# Mutating a nanobody against a Cyanovirin-N domain-containing protein

The target was a Cyanovirin-N domain-containing protein from Apiospora.

Target sequence: MQAFRIFVAIFLGITSVAADSSSGNFTSNCPIWFLNDAGTQLTAKCNDDNWMPTCSQLDLNQCFEDDNGSLRWAASGNAFNGGNGCSSCKMTGYASIQCSCLSDDGKTSGNSVKDLNENIHNHNGYLGCFNATAANCTRSD

Starting nanobody, numbered sequentially rather than by an antibody scheme: DVQLQASGGGSVQAGGSLRLSCVASQNIRRFFYLGWYRQVPGSQRERVALIQNGRTKYAGSVEGRFTISRDNAKNSIYLQMNNLKPEDSAVYYCRADDWYEYWGQGTQVTVSS

Structure prediction before any mutation:
């Protein structure tokens, strides 16, 4: 069900920039992915340059900050550290993350949604964002 | 635990055909990746053919001669190899992935001139 929503968006005439760019569009060569239970780590099996699926785990603190109650792409933004900022994250839609993020004054918490394809890429089997590269998966999952 | 059992290798003259089979101990619909690789002693395992998300891909050296397929009812993956050449001689391995990777034990293909 979720895959059909993204395919419809692609068919609405949005031409992919993934052919010209190394940023984003990880789902084009990563057949499966999920968030950990805490919602702070993205795990995916992504094809390397030799067509071999490689498992990698990306700490999303390397990719996001809490911008006064909203997720924002930021290198080493630490949106989820220490319980400050954003929490209760889950996958929604095809490859989007939805989190509850605190405002700067700590008084309000709203849902913030980001499409992970905007800036999460696959380079030779490994997830990444900005200059961060995911680690190899552990077998504990 | 998943086991993959490869078979169907053997000796054949150039121009001949072989059909490799790989039987999984689990329902193969669980895997998002199914593939065949081959290896000559002293070299890295090289890609031959794969099925991923309903699409097939082939190495250039085998395209048009080899066909990968699956039979979900028999939990089996196949590699039909036609017009075999001496350079196709190798140990052929099947592979399947869910979150883990699983390899068959290999089956030897030998093509003589």
């Amino acid at each position: 069900m979720q895959a059909f929503r993204i395919f419809v968006a692609i068919f609405l005439g949005i031409t992919s920039v993934a052919a010209d760019s190394s940023s984003g569009n990880f789902t084009s060569n990563c057949p499966i992915w999920f968030l950990n239970d805490a919602g702070t780590q993205l795990t995916a099996k992504c094809n390397d340059d030799n067509w071999m699926p490689t498992c990698s785990q990306l700490d999303l603190n390397q990719c996001f900050e809490d911008d006064n109650g909203s997720l924002r792409w930021a290198a080493s933004g630490n949106a989820f550290n220490g319980g400050n900022g954003c929490s209760s994250c889950k996958m929604t839609g095809y490859a989007s993350i939805q989190c509850s993020c605190l405002s700067d004054d700590g008084k309000t918490s709203g849902n913030s949604v980001k499409d992970l394809n905007e800036n999460i890429h696959n380079h030779n089997g490994y997830l990444g964002c900005f200059n961060a590269t995911a680690a190899n998966c552990t077998r504990s999952d | 635990d998943v086991q993959l059992q490869a078979s169907g290798g053997g000796s054949v003259q150039a121009g001949g055909s072989l059909r490799l089979s790989c039987v999984a101990s689990q329902n193969i619909r669980r895997f998002f990746y199914l593939g065949w690789y081959r290896q000559v002693p002293g070299s890295q395992r090289e890609r031959v053919a794969l099925i991923q998300n309903g699409r097939t891909k082939y190495a250039g050296s085998v395209e048009g001669r080899f066909t990968i397929s699956r039979d979900n009812a028999k939990n089996s993956i196949y590699l039909q190899m036609n017009n075999l050449k001496p350079e196709d001689s190798a140990v052929y391995y099947c592979r399947a992935d869910d979150w883990y990777e699983y390899w068959g034990q290999g089956t030897q293909v030998t093509v003589s001139s």

All structures and outcomes here were predicted by computation, not measured.

1. The first candidate carried Tyr33→Phe in the binder's CDR1. The tyrosine lay against target Pro53 and hydrogen-bonded to the backbone of target Trp51. In our computational screen, the mutation was predicted to strengthen binding, and this became the working design. Phe33 kept the proline contact without the hydrogen bond, suggesting that the site valued the ring and had little use for the hydroxyl.

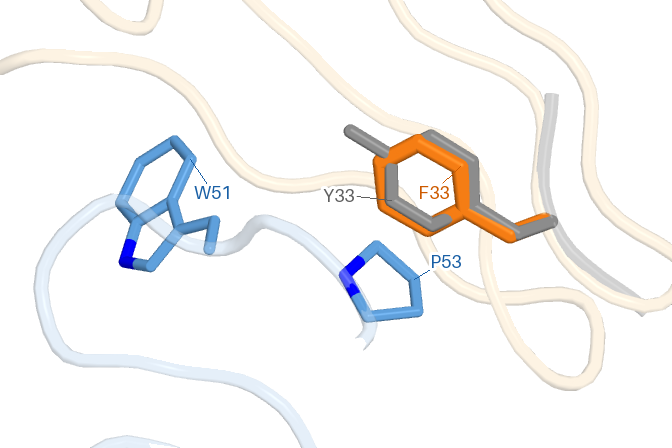
Tyr33→Phe beside target Trp51 and Pro53, with the old side chain gray, the new one orange and target residues blue. These views use one predicted model apiece and draw its polar contacts as dashes; some don't hold up in repeat predictions, and the text doesn't count them.

2. Next came Phe32→Arg, replacing a CDR1 ring that touched target Pro31, Ile32, Lys45 and Pro53. Carrying it, the binder formed a weaker predicted interaction than the working design did. Arg32 retained only Pro31. Lost packing may have contributed, as may a positive charge near target Lys45.

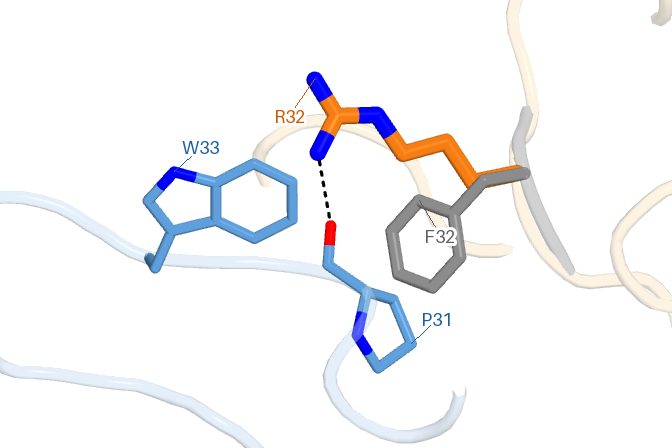
Phe32→Arg with target Pro31 and Trp33, the old binder laid onto the new pose.

3. Asn53→Asp changed a CDR2 residue that only grazed target Pro31. Versus the working design, this variant was predicted to be the weaker binder. The aspartate made the same marginal contact, while binder Arg47 lost a backbone hydrogen bond to target Asn50. A charge with no partner may have been the cost.

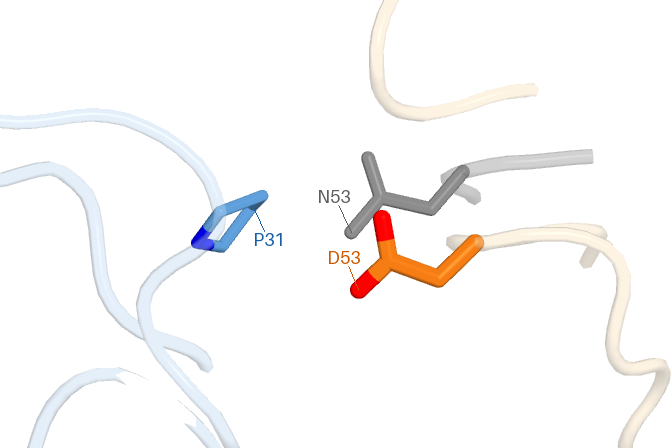
Asn53→Asp beside target Pro31.

4. Gln52→Thr, also in CDR2, replaced a side chain that rested on target Pro31 and hydrogen-bonded to target Asn47. The prediction: a far worse binder, so Gln52 stayed. Thr52 scarcely reached Asn47, and binder Arg95 lost its hydrogen bond to the backbone of target Pro53. In this setting, threonine was probably too short to do the glutamine's job.

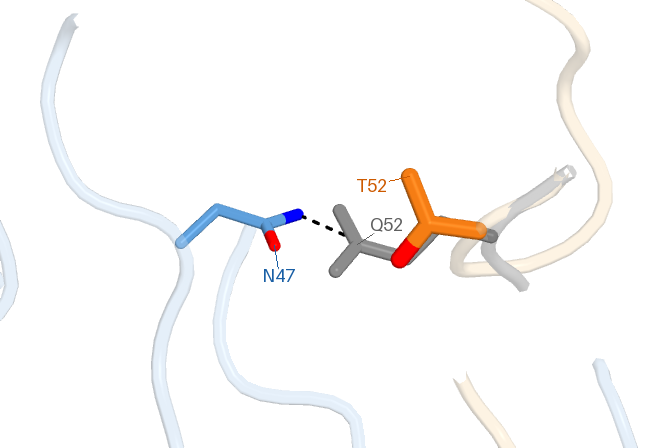
Gln52→Thr with target Asn47, the old binder laid onto the new pose.

5. This candidate combined Phe32→Pro with Asn53→Asp. The phenylalanine had contacted target Pro31, Ile32, Lys45 and Pro53, and the asparagine had brushed Pro31. With this pair, the binder ended up binding better in the model, and both mutations entered the working design. Pro32 sat against target Pro31 and Ile32, Asp53 closed onto Pro31, and binder Phe33 gained target Pro31, Lys45 and Cys46. The compact, rigid proline may have let the neighboring ring settle in, although it was never tested alone.

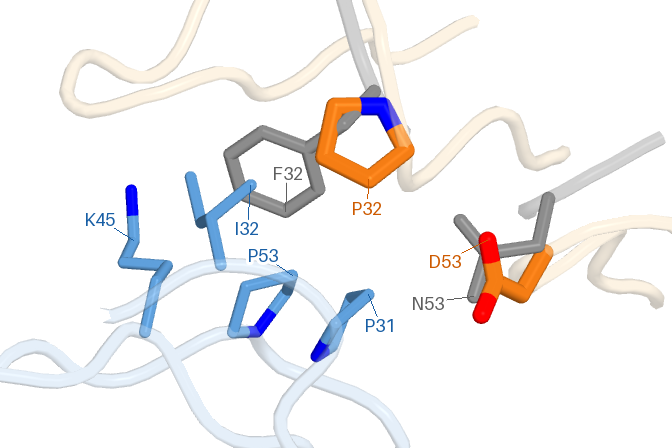
Phe32→Pro and Asn53→Asp with target Pro31, Ile32, Lys45 and Pro53.

6. Phe33→Gln came together with Asp97→Glu in CDR3. The ring had touched target Pro31, Lys45, Cys46, Asn47 and Pro53, while the aspartate had formed a salt bridge with Lys45 and leaned on Pro53. Our screen predicted that the pair would weaken binding, and it was dropped. Glu97 kept both contacts, but Gln33 held only Pro31 and a hydrogen bond to Asn47. Losing the ring's broad packing seemed the likelier cause, though the two effects could not be separated.

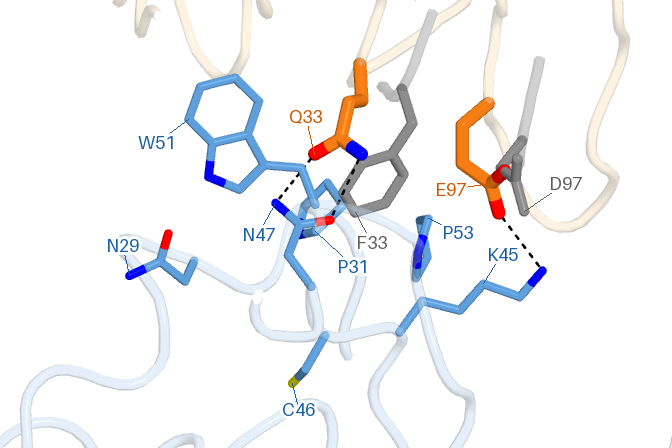
Phe33→Gln and Asp97→Glu with target residues including Pro31, Lys45, Asn47 and Pro53.

7. Gln52→Thr was then tried on the updated working design, where the glutamine hydrogen-bonded to target Asn29, Asn47 and the backbone of Ser28. Carrying threonine, the binder formed a stronger computed interaction, and the mutation was kept. Thr52 hydrogen-bonded to target Asn47 and nestled against it, Pro31 and Trp51. Binder Arg55 also gained contacts with target Asn29 and Trp51. The same mutation had done badly before Pro32 and Asp53 arrived, so those binder changes had presumably brought a short side chain within reach.

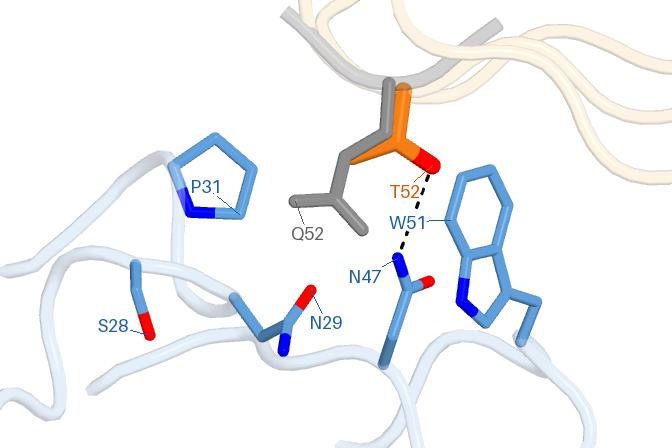
Gln52→Thr with target Ser28, Asn29, Pro31, Asn47 and Trp51.

8. Leu50→Val and Thr56→Phe both altered CDR2, where the leucine packed against target Trp51 and the threonine skimmed it. Versus the working design, this variant was expected to bind about equally well, and it was not adopted. Val50 still met Trp51, whereas Phe56 found no lasting contact. A smaller aliphatic residue apparently sufficed at position 50, at least in this pairing.

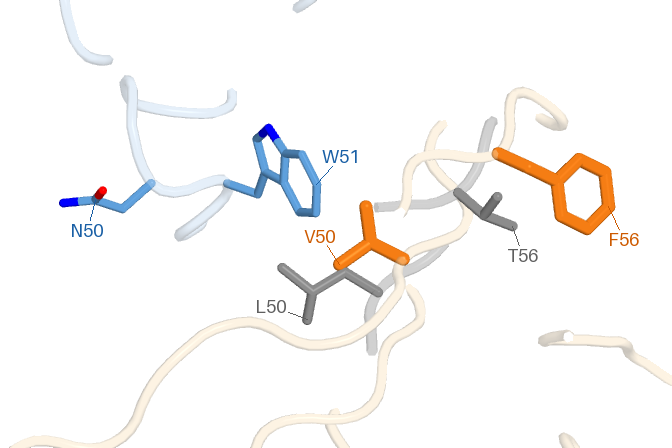
Leu50→Val and Thr56→Phe with target Asn50 and Trp51.

9. Arg95→Gln replaced a CDR3 arginine lying against target Pro53. The computed result: a worse binder. Gln95 made no stable contact with the target, and binder Asp97 lost its packing against target Lys45. The arginine's length probably mattered for reaching the proline.

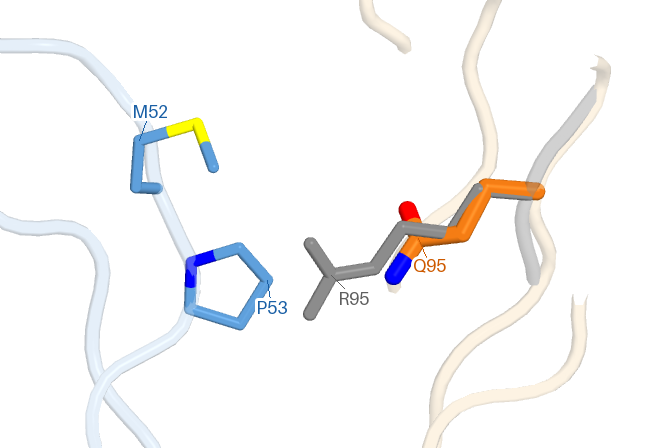
Arg95→Gln with target Met52 and Pro53.

10. Phe33→Met was paired with Thr56→Ile. The ring had spanned target Pro31, Lys45, Cys46, Asn47 and Pro53, and the threonine had lightly touched target Trp51. As for this candidate, it ended up with far worse predicted binding. It could not be placed reliably on the target, so no contacts explained the result. Loss of the ring was a plausible cause, but Ile56 could not be ruled out.

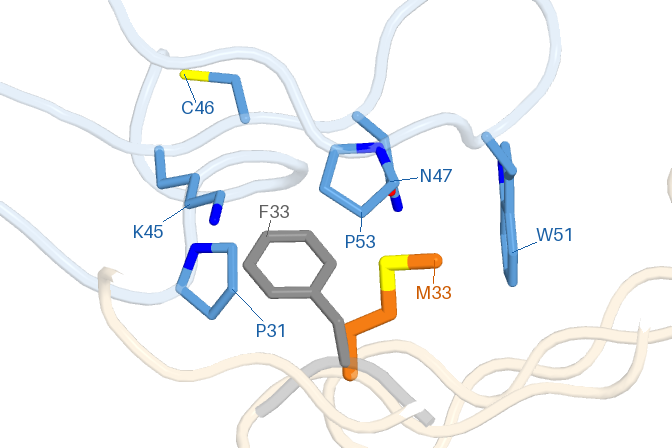
Phe33→Met with target Pro31, Lys45, Cys46, Asn47, Trp51 and Pro53, the variant laid onto the earlier design's pose.

11. Arg95→Glu reversed the charge of the binder residue resting on target Pro53. In our screen, it was predicted to weaken binding, and the arginine stayed. Like glutamine, glutamate failed to engage the target, and binder Asp97 again lost packing against target Lys45. That neutral and acidic replacements both suffered pointed to the loss of arginine more than to the added negative charge.

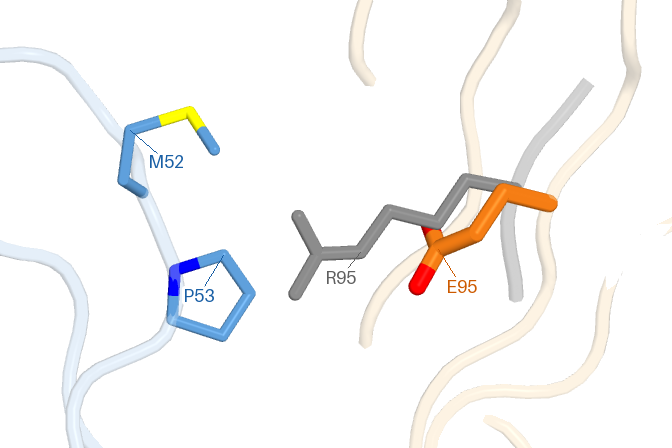
Arg95→Glu with target Met52 and Pro53.

12. Phe33→Tyr was combined with Glu101→Gln in CDR3. The phenylalanine had covered its patch between target Pro31 and Pro53, while the glutamate had only just reached target Lys45. Carrying both, the binder formed a far weaker modelled interaction than the working design did. Tyr33 kept both prolines and hydrogen-bonded to target Asn47 and the Lys45 backbone, but binder Thr52 lost its own bond to Asn47. Gln101 had no consistent contact. The hydroxyl may have competed with Thr52, although either mutation could have contributed.

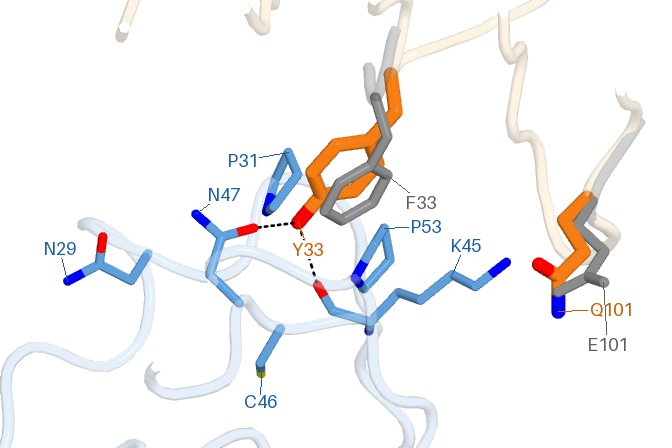
Phe33→Tyr and Glu101→Gln with target residues including Pro31, Lys45, Asn47 and Pro53.

13. Trp99→Phe changed a CDR3 residue that lay across target Ile32, Trp33, Phe34, Thr43, Ala44, Lys45 and Cys55, with a backbone hydrogen bond to Lys45. Versus the working design, the variant was predicted to be about as good a binder, and tryptophan was retained. Phe99 preserved all those contacts, so a single aromatic ring seemed enough for this stretch of target strands.

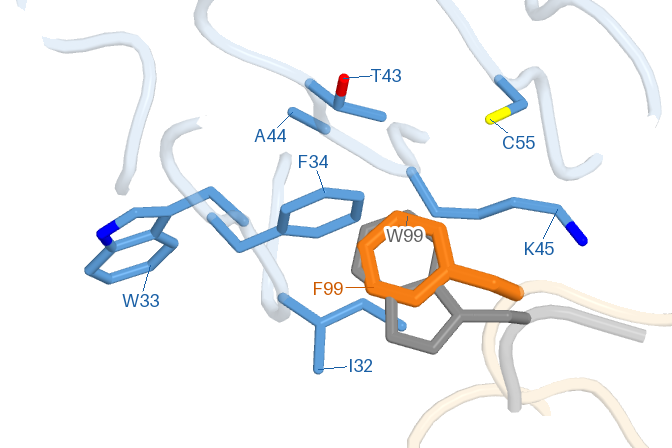
Trp99→Phe with target Ile32, Trp33, Phe34, Thr43, Ala44, Lys45 and Cys55.

14. Thr52→His replaced the binder threonine that sat among target Pro31, Asn47 and Trp51 and hydrogen-bonded to Asn47. The prediction: a much worse binder. His52 kept that bond and touched target Asn29 and Pro31, but not Trp51, and binder Arg55 lost its contacts with Asn29 and Trp51. The bulkier ring probably disturbed the close fit of CDR2.

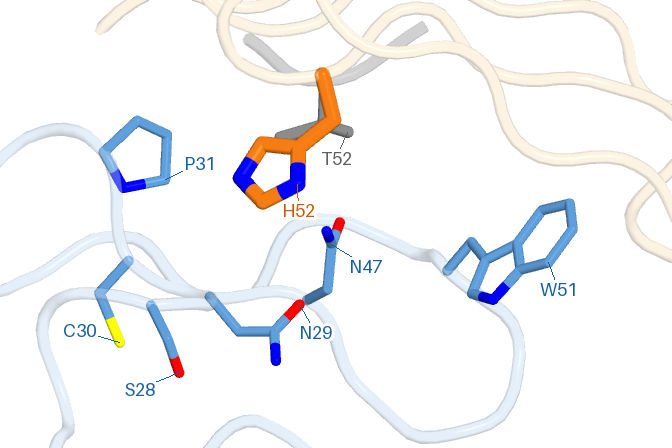
Thr52→His with target residues including Asn29, Pro31, Asn47 and Trp51.

15. Leu50→Phe altered the CDR2 leucine lying against target Trp51. With this mutation, the binder ended up binding far worse in the model. Phe50 touched both Trp51 and target Pro53, so the contacts alone did not explain the drop. The ring may have been too large for a space that accepted leucine or valine.

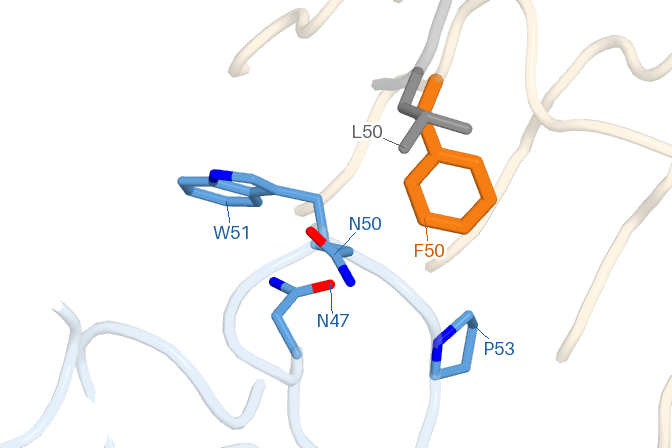
Leu50→Phe with target Asn47, Asn50, Trp51 and Pro53.

The best design overall was candidate 7, carrying Phe32→Pro, Tyr33→Phe, Gln52→Thr and Asn53→Asp. Its interface was modelled with confidence, and it was predicted to bind far better than the starting nanobody.

Final sequence: DVQLQASGGGSVQAGGSLRLSCVASQNIRRFPFLGWYRQVPGSQRERVALITDGRTKYAGSVEGRFTISRDNAKNSIYLQMNNLKPEDSAVYYCRADDWYEYWGQGTQVTVSS

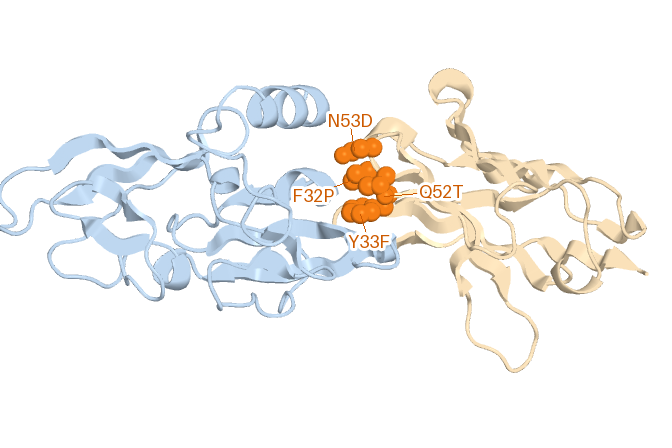
The final complex, with the target pale blue, the binder pale orange and side chains that differ from the start as orange spheres.

For this target, the predictions favored two aromatic anchors on the binder: phenylalanine at position 33, between target Pro31 and Pro53, and tryptophan or phenylalanine at 99, across the strands. They also favored an aliphatic residue at 50 against target Trp51 and arginine at 95 against target Pro53, while binder Asp97 supplied a salt bridge to target Lys45. Binder Pro32 and Asp53 were favored as a pair, and only with them in place did a small, hydrogen-bonding threonine at 52 help.

The predictions argued against arginine at binder position 32, bulky rings at 50 or 52, and glutamine or glutamate at 95. Every candidate that gave up Phe33 also fared worse, though each carried a second mutation. At that position, broad nonpolar packing appeared to be worth more than added hydrogen bonds.